The target is a glutaredoxin family protein from Bacillales. Its site for this antibody Fv consists of a short helical stretch and the flanking loops.

Target sequence: MENQKVEIYTTKTCPDCKAAKEFLSSHSISYIENDIEDDSKNMDNLIALTGKHIVPTIKFGDEVFIGFSINREKIESLLT

Starting Fv: VH: QVQLVESGGGLIQPGGSLRLSCAVSGFTVSKYVMTWVRQAPGKGLEWVSVIFLAGSTYYADSVVGRFTISRDNSKNTLYLQMNSLRAEDTAVYYCASSVFRSFSITSFDYWGQGTLVTVSS VL: DIQMTQSPSTLSASVGDRVTITCRASQSIDIYLAWYQQKPGKAPKLLIYDASNLQSGVPSRFSGSGSGTEFTLTISSLQPDDFATYYCQQGFDVKKITFGQGTKVDIK

The predicted pose of the binder on its target:
Amino acid sequence: MENQKVEIYTTKTCPDCKAAKEFLSSHSISYIENDIEDDSKNMDNLIALTGKHIVPTIKFGDEVFIGFSINREKIESLLT
Amino acid sequence: QVQLVESGGGLIQPGGSLRLSCAVSGFTVSKYVMTWVRQAPGKGLEWVSVIFLAGSTYYADSVVGRFTISRDNSKNTLYLQMNSLRAEDTAVYYCASSVFRSFSITSFDYWGQGTLVTVSS
Amino acid sequence: DIQMTQSPSTLSASVGDRVTITCRASQSIDIYLAWYQQKPGKAPKLLIYDASNLQSGVPSRFSGSGSGTEFTLTISSLQPDDFATYYCQQGFDVKKITFGQGTKVDIK
């Protein structure tokens, strides 16, 4: 797997967002955190990407996962 | 106190153009998700268009390419530019808003009174 | 597009009746459903958001329930002020908001 850009869309008090960030960090994966409460562009970009106001949303290059825990197995398979 | 006031409706012939305005008071127009919803006489509600906080816009299939949503932050006003009007566009047009921090962007708690657009020869 | 279908389209009821209106989505919308009340010549008024949350200032005789594809609005004891048309609205796909066709509640 090439060095792909990883982005995560979050809010401040989202438990699944915390779990996602801990997972990425524990695997030494660099990521850009796009907090949708801090910057209007992050909200617009999330809606453009998914059409849904749902966090966490994780983008691995061209792959998009809506929710972390529900997709954990699929995300882990990308890392192996 | 939040208030939304639509204006610019009227009678127009098919193929004509109108610009609707929604004057906003009680909040800054660029800090809310702003929407146009219309209702043909005796019919239900139909979503028309939305503008998001950083200026992204989306349109219903029935109006895409003919209508343009925009805002002017210096006047605190939302607009709907309607071109190539058809009889099917005859409706009361409402502006509506959703407070991002107070409510999810999935529902609209503030509505204007509406402005009537009649497209008839 | 997510189609929203209300039932019934019209109903007749008396003051004091329990009224139930249903809304069906063509695909799961999770809990992202709103209910609106509209009286003739007036703008819609938000009653319920996120399927079951009562908007501030709305009487407690109104309630909402459901998730996924099936939702209900209930008026526990119909009052004269409640004769109106009711609309459901999905907010799951916020790039293509859709409304139900409406349910008119008339006096019997």

Every structure and outcome here is computed, and none comes from a binding measurement. Numbering is sequential along each chain.

At the start, the heavy-chain CDR-H2 loop hydrogen-bonds to target D44, both chains surround target I47, and the light-chain CDR-L3 loop reaches target G51, K52 and I54. Each candidate is made from the best design so far, called the reference.

## Two arginines

What happens with heavy-chain S to R at position 56 and F to R at position 100?

Prediction: The pair is harmful. Heavy-chain R56 reaches target N45 and A48 but loses serine's side-chain hydrogen bond to D44. Heavy-chain R100 gives up phenylalanine's packing against target I36, E37 and M43. The gains apparently fail to cover the losses.

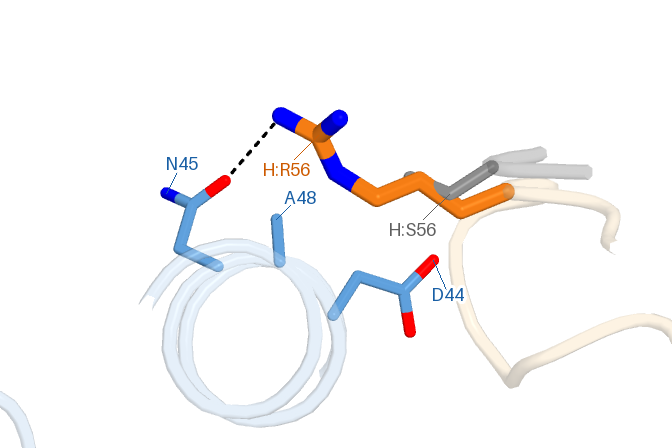
Heavy-chain S to R at position 56, with the old side chain gray, the new one orange and target D44, N45 and A48 blue. Throughout, dashed lines are the polar contacts of just the one model drawn; the description keeps to bonds found in a majority of the models.

## Neighbors in CDR-H2

How about heavy-chain G to N at position 55 and S to A at position 56?

Prediction: Predicted binding is reduced. Both backbones still bond to target D44, but alanine lacks the hydroxyl that serine offers this acidic residue, a plausible cost. Heavy-chain F100 also loses touch with target E37.

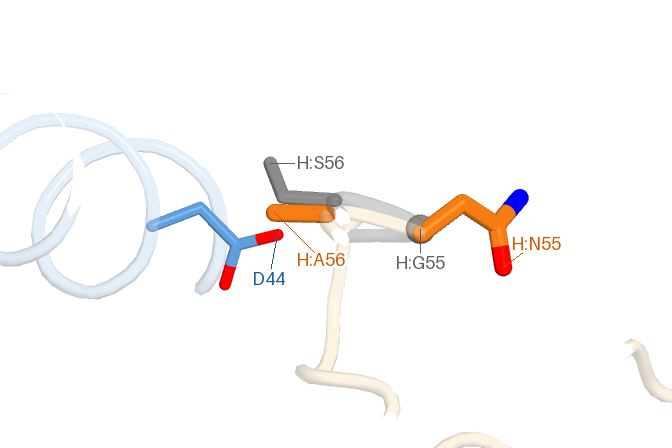
Heavy-chain G to N at position 55 and S to A at position 56, beside target D44.

## Methionine and glycine

What follows from heavy-chain Y to M at position 58 and I to G at position 105?

Prediction: Binding is predicted to be greatly impaired, with no reliable placement on the target. In the reference, both residues lie against target I47, and heavy-chain I105 also meets target M43 and H53. Losing a ring and a whole side chain probably strips away hydrophobic cover.

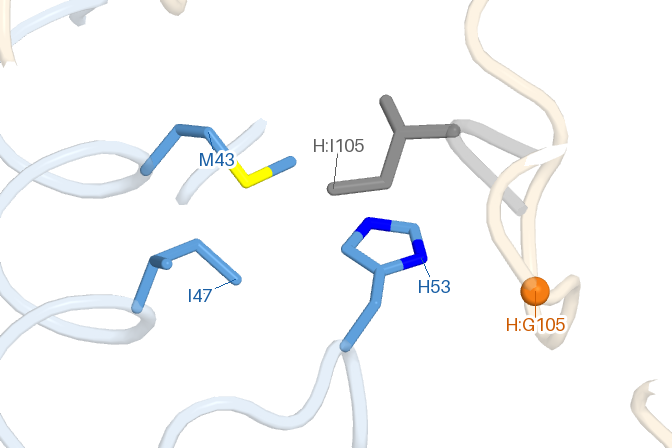
Heavy-chain I to G at position 105, overlaid on the reference pose with target M43, I47 and H53.

## Smaller residues on both chains

What about heavy-chain S to A at position 56 with light-chain D to G at position 93?

Prediction: This candidate is far less likely to bind, by the model, and its pose is uncertain. Alanine again removes a hydroxyl that bonds to target D44. Light-chain D93 only grazes target G51, so any cost from glycine may come through a looser CDR-L3.

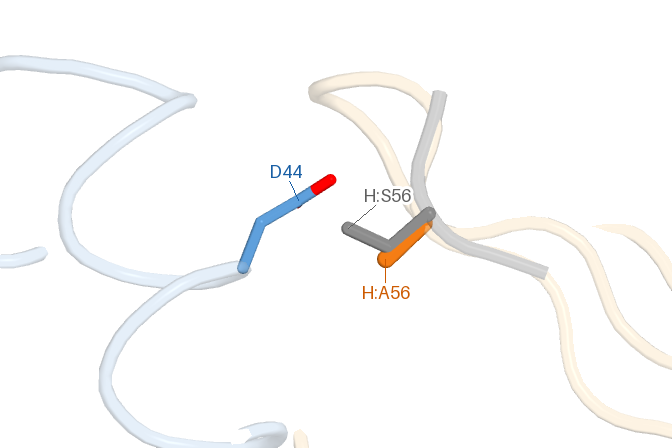
Heavy-chain S to A at position 56, overlaid on the reference pose with target D44.

## A proline and a hydroxyl

How do heavy-chain V to P at position 33 and F to Y at position 52 fare?

Prediction: Predicted binding is improved, and both edits enter the reference. Heavy-chain Y52 keeps an aromatic ring against target I47, while position 33 in CDR-H1 has no lasting contact before or after. Light-chain V94 gains target K52, and heavy-chain F100 loses target E37. Proline may steady its loop, but neither edit can be credited alone.

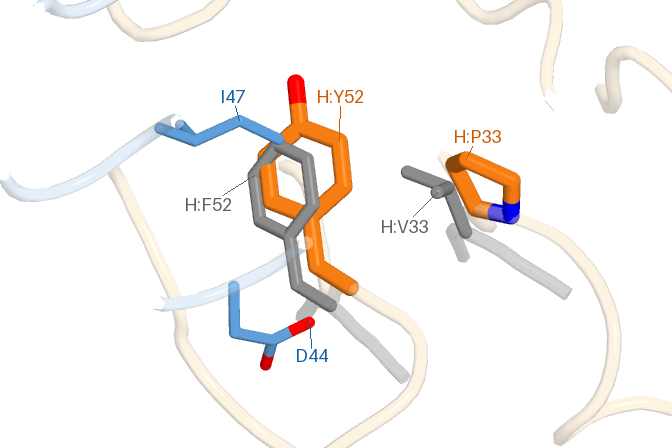
Heavy-chain V to P at position 33 and F to Y at position 52, with target D44 and I47.

## Larger residues on both chains

What comes of heavy-chain G to K at position 55 and light-chain D to Y at position 93?

Prediction: The edits are very harmful, leaving no dependable pose. In the reference, the heavy-chain G55 backbone bonds to target D44, and light-chain D93 just brushes target G51. Bulkier residues might distort either loop.

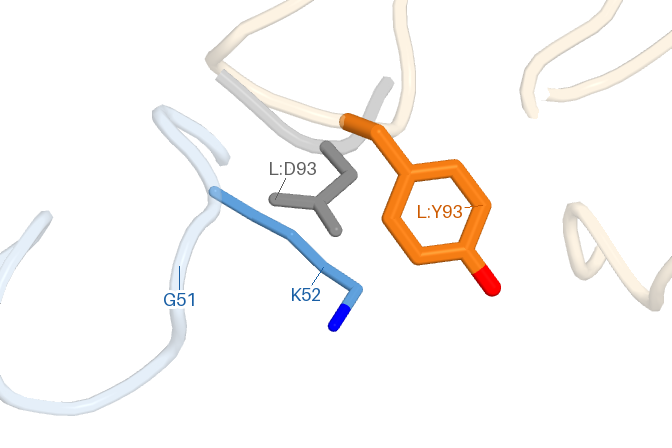
Light-chain D to Y at position 93, near target G51 and K52.

## CDR-H1 and CDR-L2

What is the effect of heavy-chain S to N at position 30 and light-chain Q to E at position 55?

Prediction: Predicted binding is essentially unchanged, so the reference stays. Neither position holds onto the target, before or after. Elsewhere, heavy-chain F100 picks up target I36 and M43, while heavy-chain F103 trades target E37, M43 and H53 for C14. These shifts may roughly cancel.

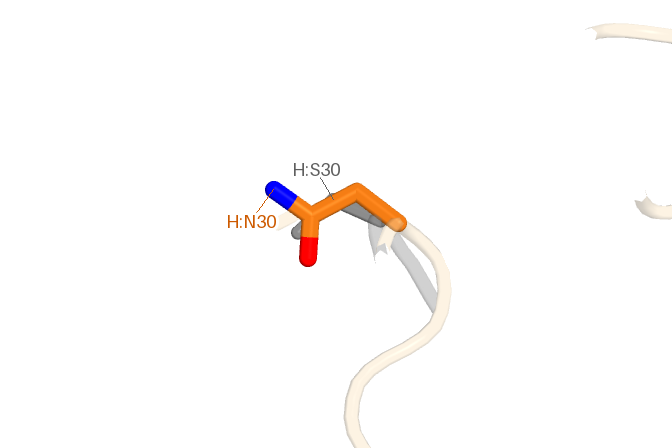
Heavy-chain S to N at position 30, with no target residue near enough to draw.

## Arginine and isoleucine in CDR-H2

What if the heavy chain takes Y to R at position 52 and Y to I at position 58?

Prediction: Predicted binding falls sharply, and the complex cannot be modelled with confidence. Both tyrosines rest on target I47 in the reference. Their broad rings probably cover this nonpolar side chain better than a charged arginine and a smaller isoleucine can.

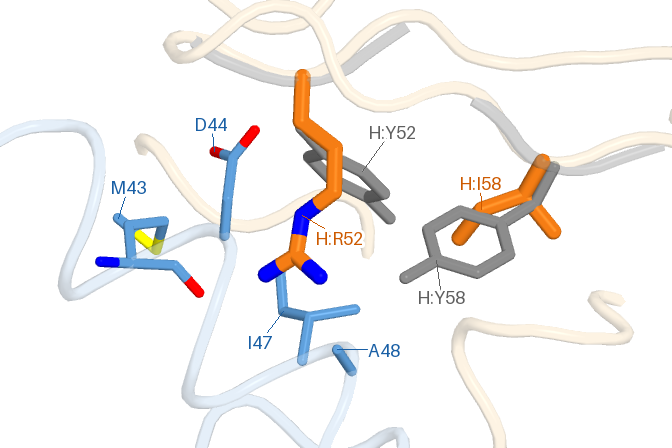
Heavy-chain Y to R at position 52 and Y to I at position 58, overlaid on the reference pose with target M43, D44, I47 and A48.

## Histidine and serine

How does the design respond to heavy-chain A to H at position 54 and F to S at position 103?

Prediction: It is much less likely to bind, by the model, and has no trustworthy pose. Heavy-chain A54 sits against target S40, K41 and D44, where histidine may be too large. Heavy-chain F103 lies on target E37 and M43, packing that little serine is unlikely to replace.

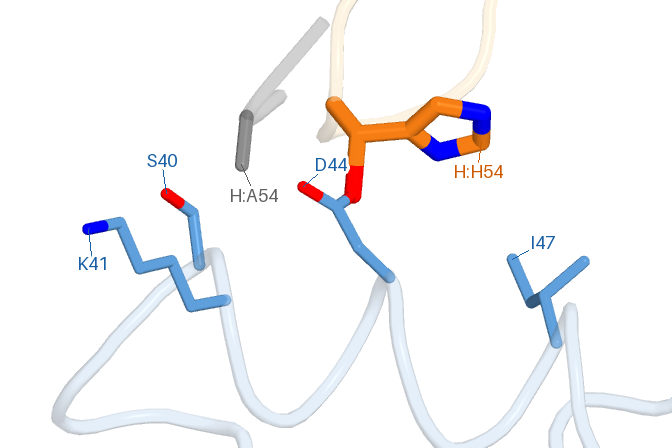
Heavy-chain A to H at position 54, with target S40, K41, D44 and I47.

## Lysine and tyrosine

What do heavy-chain L to K at position 53 and F to Y at position 103 do?

Prediction: They are predicted to impair binding severely, and the new contacts are uncertain. Heavy-chain L53 touches target S40 and bonds to D44 through its backbone, while heavy-chain F103 meets target E37 and M43. Both edits add polarity where nonpolar packing may be preferred.

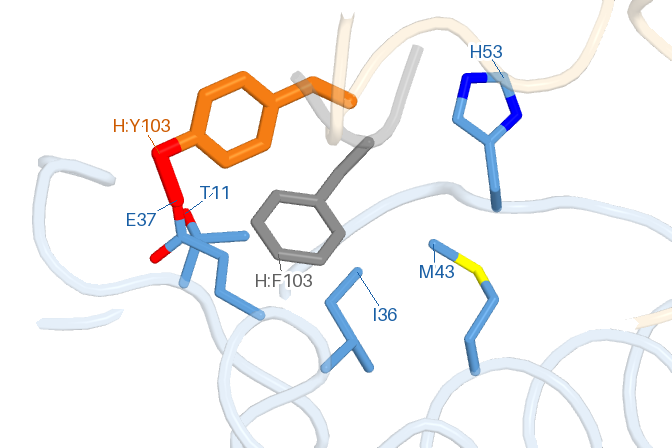
Heavy-chain F to Y at position 103, among target T11, I36, E37, M43 and H53.

## Opposite charges in CDR-H2

What happens with heavy-chain Y to K at position 52 and Y to D at position 58?

Prediction: The combination is strongly harmful, and no convincing pose emerges. Both rings that cover target I47 give way to charged groups, which are likely costly to bury against a hydrocarbon side chain.

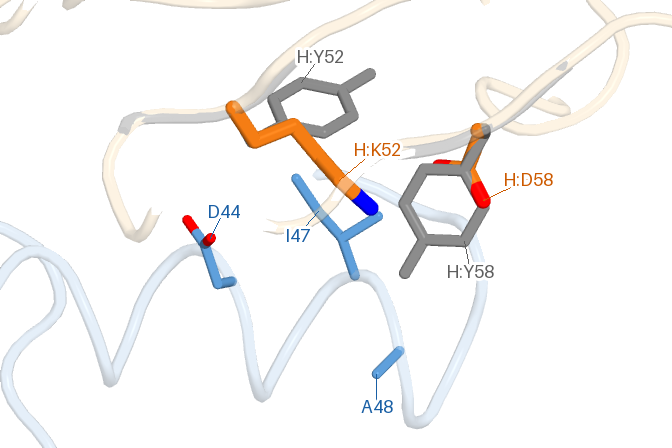
Heavy-chain Y to K at position 52 and Y to D at position 58, overlaid on the reference pose with target D44, I47 and A48.

## Different hydrophobic shapes

How about heavy-chain I to W at position 105 with light-chain F to I at position 92?

Prediction: Predicted binding is reduced. Heavy-chain W105 gains a hydrogen bond to target H53 but leaves I47, and heavy-chain F103 comes away from target E37 and M43. Light-chain I92 still touches target K52 and I54. The lost CDR-H3 packing may outweigh the new bond.

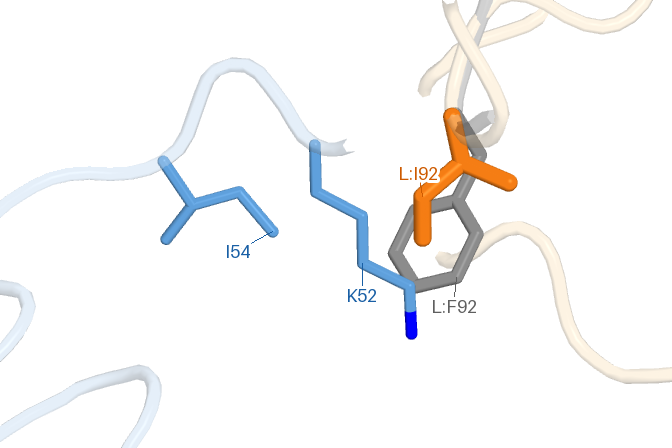
Light-chain F to I at position 92, beside target K52 and I54.

## CDR-H3 and CDR-L3

What follows from heavy-chain F to L at position 100 and light-chain I to Y at position 97?

Prediction: The pair is helpful and is carried forward. Neither position has a persistent target contact in the reference or the candidate. Heavy-chain T106 and light-chain Y32 now meet target H53, while heavy-chain F103 loses its backbone bond to it. The benefit may come indirectly, from loops settling differently.

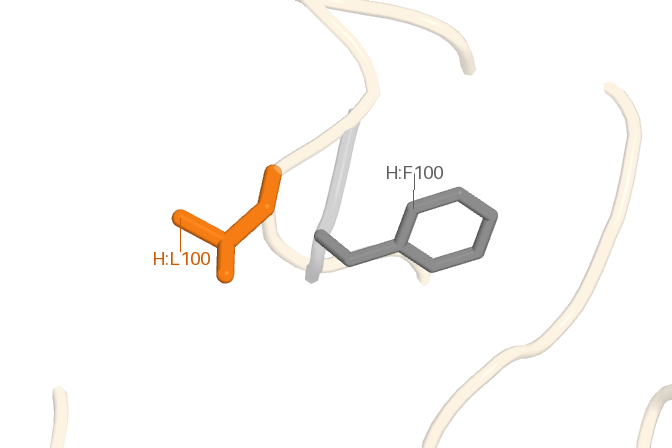
Heavy-chain F to L at position 100, with no target residue close enough to show.

## Glycine and threonine

How do heavy-chain S to G at position 56 and I to T at position 105 fare?

Prediction: They are predicted to impair binding. Heavy-chain G56 retains only the backbone bond to target D44. Heavy-chain T105 forms hydrogen bonds to target H53 but loses I47, and the H53 packing gained by the last candidate disappears. Again, extra bonds to H53 seem insufficient compensation.

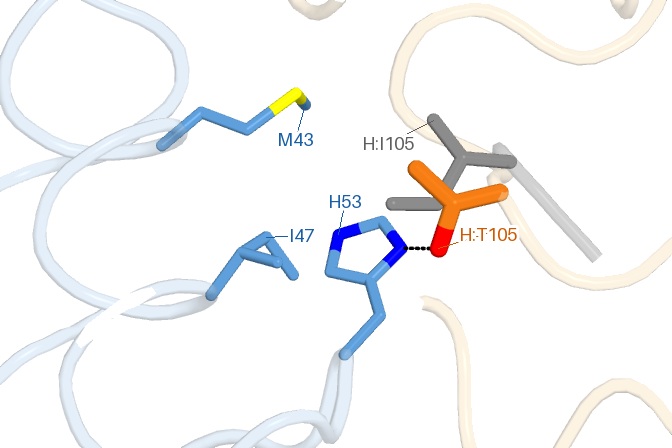
Heavy-chain I to T at position 105, with target M43, I47 and H53.

## Histidine and phenylalanine

What about heavy-chain Y to H at position 52 with light-chain K to F at position 95?

Prediction: Predicted binding is greatly reduced, with no clear docking arrangement. In the reference, light-chain K95 lies along target I47, A48 and G51 and hydrogen-bonds to the A48 backbone, which a phenylalanine side chain cannot do. Histidine also offers target I47 a smaller, more polar ring. Either change could matter.

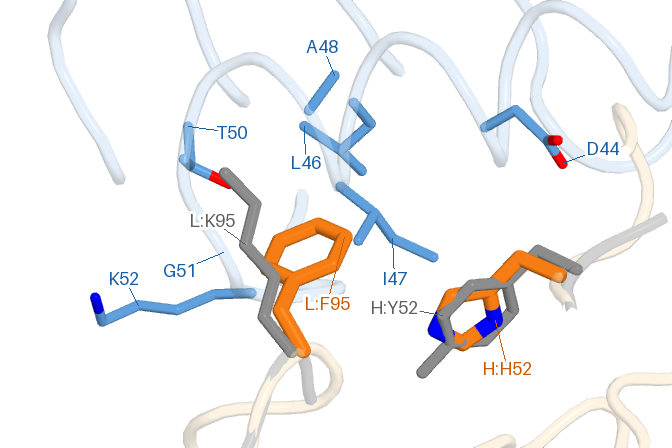
Heavy-chain Y to H at position 52 and light-chain K to F at position 95, overlaid on the reference pose with target residues including D44, I47, A48 and G51.

## Aspartate and asparagine

What comes of heavy-chain Y to D at position 52 and S to N at position 56?

Prediction: These edits are highly harmful, and the Fv cannot be placed reliably. Aspartate removes the ring from target I47 and may repel nearby target D44. Asparagine may not reproduce serine's hydrogen bond to that same acid.

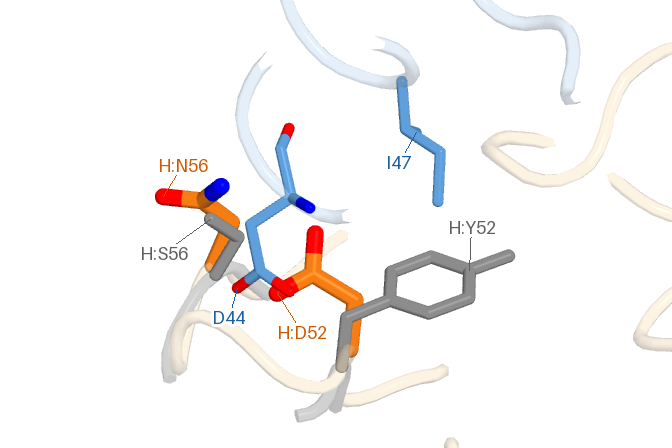
Heavy-chain Y to D at position 52 and S to N at position 56, overlaid on the reference pose with target D44 and I47.

## Phenylalanine and arginine

What if heavy-chain Y to F at position 52 accompanies light-chain F to R at position 92?

Prediction: The candidate is far less likely to bind, by the model, and its contacts are unresolved. Heavy-chain F52 covers target I47 in the starting design, so suspicion leans toward the arginine, though it is not tested alone. It replaces a ring lying against target K52 and I54 with a charge that could repel K52.

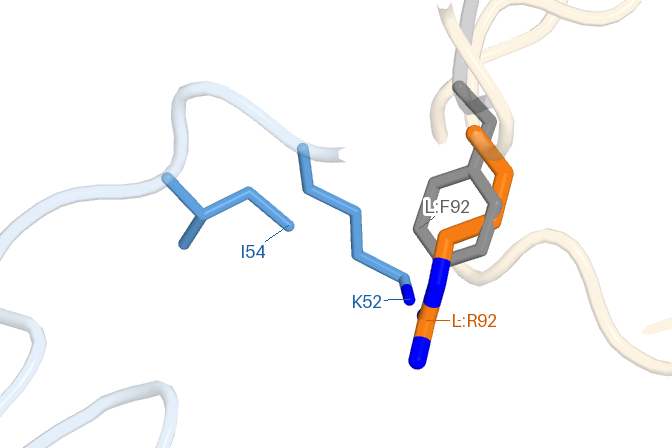
Light-chain F to R at position 92, beside target K52 and I54.

## Glutamine and glutamate

What is the effect of heavy-chain Y to Q at position 32 and V to E at position 99?

Prediction: The edits are predicted to improve binding, and this candidate becomes the reference. These CDR-H1 and CDR-H3 positions make no stable contact with the target before or after, so the contacts do not explain the gain.

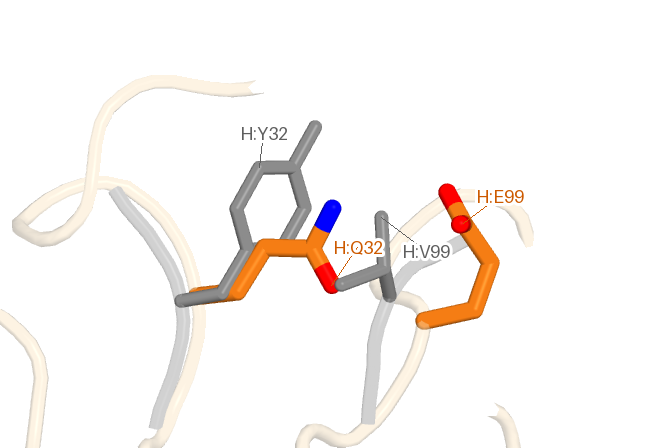
Heavy-chain Y to Q at position 32 and V to E at position 99, with no target residue near enough to draw.

## The resulting design

That last candidate is the best overall, with a confidently modelled interface and predicted binding far better than at the start.

Final Fv: VH: QVQLVESGGGLIQPGGSLRLSCAVSGFTVSKQPMTWVRQAPGKGLEWVSVIYLAGSTYYADSVVGRFTISRDNSKNTLYLQMNSLRAEDTAVYYCASSELRSFSITSFDYWGQGTLVTVSS VL: DIQMTQSPSTLSASVGDRVTITCRASQSIDIYLAWYQQKPGKAPKLLIYDASNLQSGVPSRFSGSGSGTEFTLTISSLQPDDFATYYCQQGFDVKKYTFGQGTKVDIK

It carries heavy-chain Q32, P33, Y52, E99 and L100, plus light-chain Y97. Of these, only Y52 steadily touches the target.

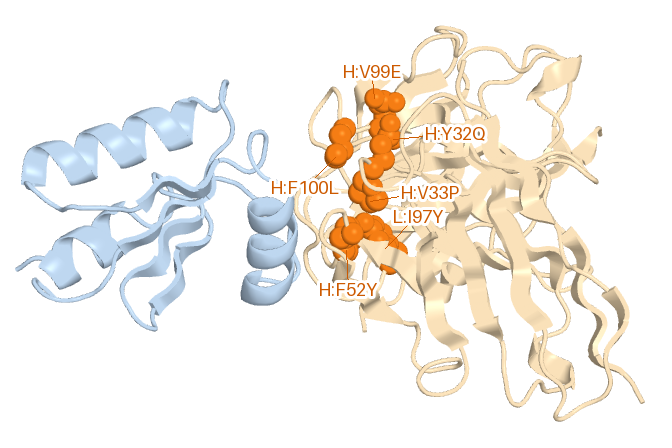
The final complex, with the target pale blue, the binder pale orange and side chains that differ from the start as orange spheres.

## What this target wants

The predictions favor hydrophobic cover for target I47: aromatic rings at heavy-chain 52 and 58, and isoleucine at heavy-chain 105. For target D44, they favor backbone hydrogen bonds from heavy-chain 53 to 56, with leucine at 53, small residues at 54 and 55, and serine's hydroxyl at 56. Heavy-chain F103 adds nonpolar packing against target E37 and M43.

On the light chain, the favored residues are F92 against target K52 and I54, V94 bonded backbone to backbone with target G51, and K95 donating a hydrogen bond to the backbone of target A48.

Because the edits come in pairs, single-position preferences remain inferences. Still, the predictions argue against replacing the interface rings with charges, enlarging the CDR-H2 turn, or trading packing on target I47 for hydrogen bonds to H53. They favor preserving this core and looking for gains in the surrounding loop positions.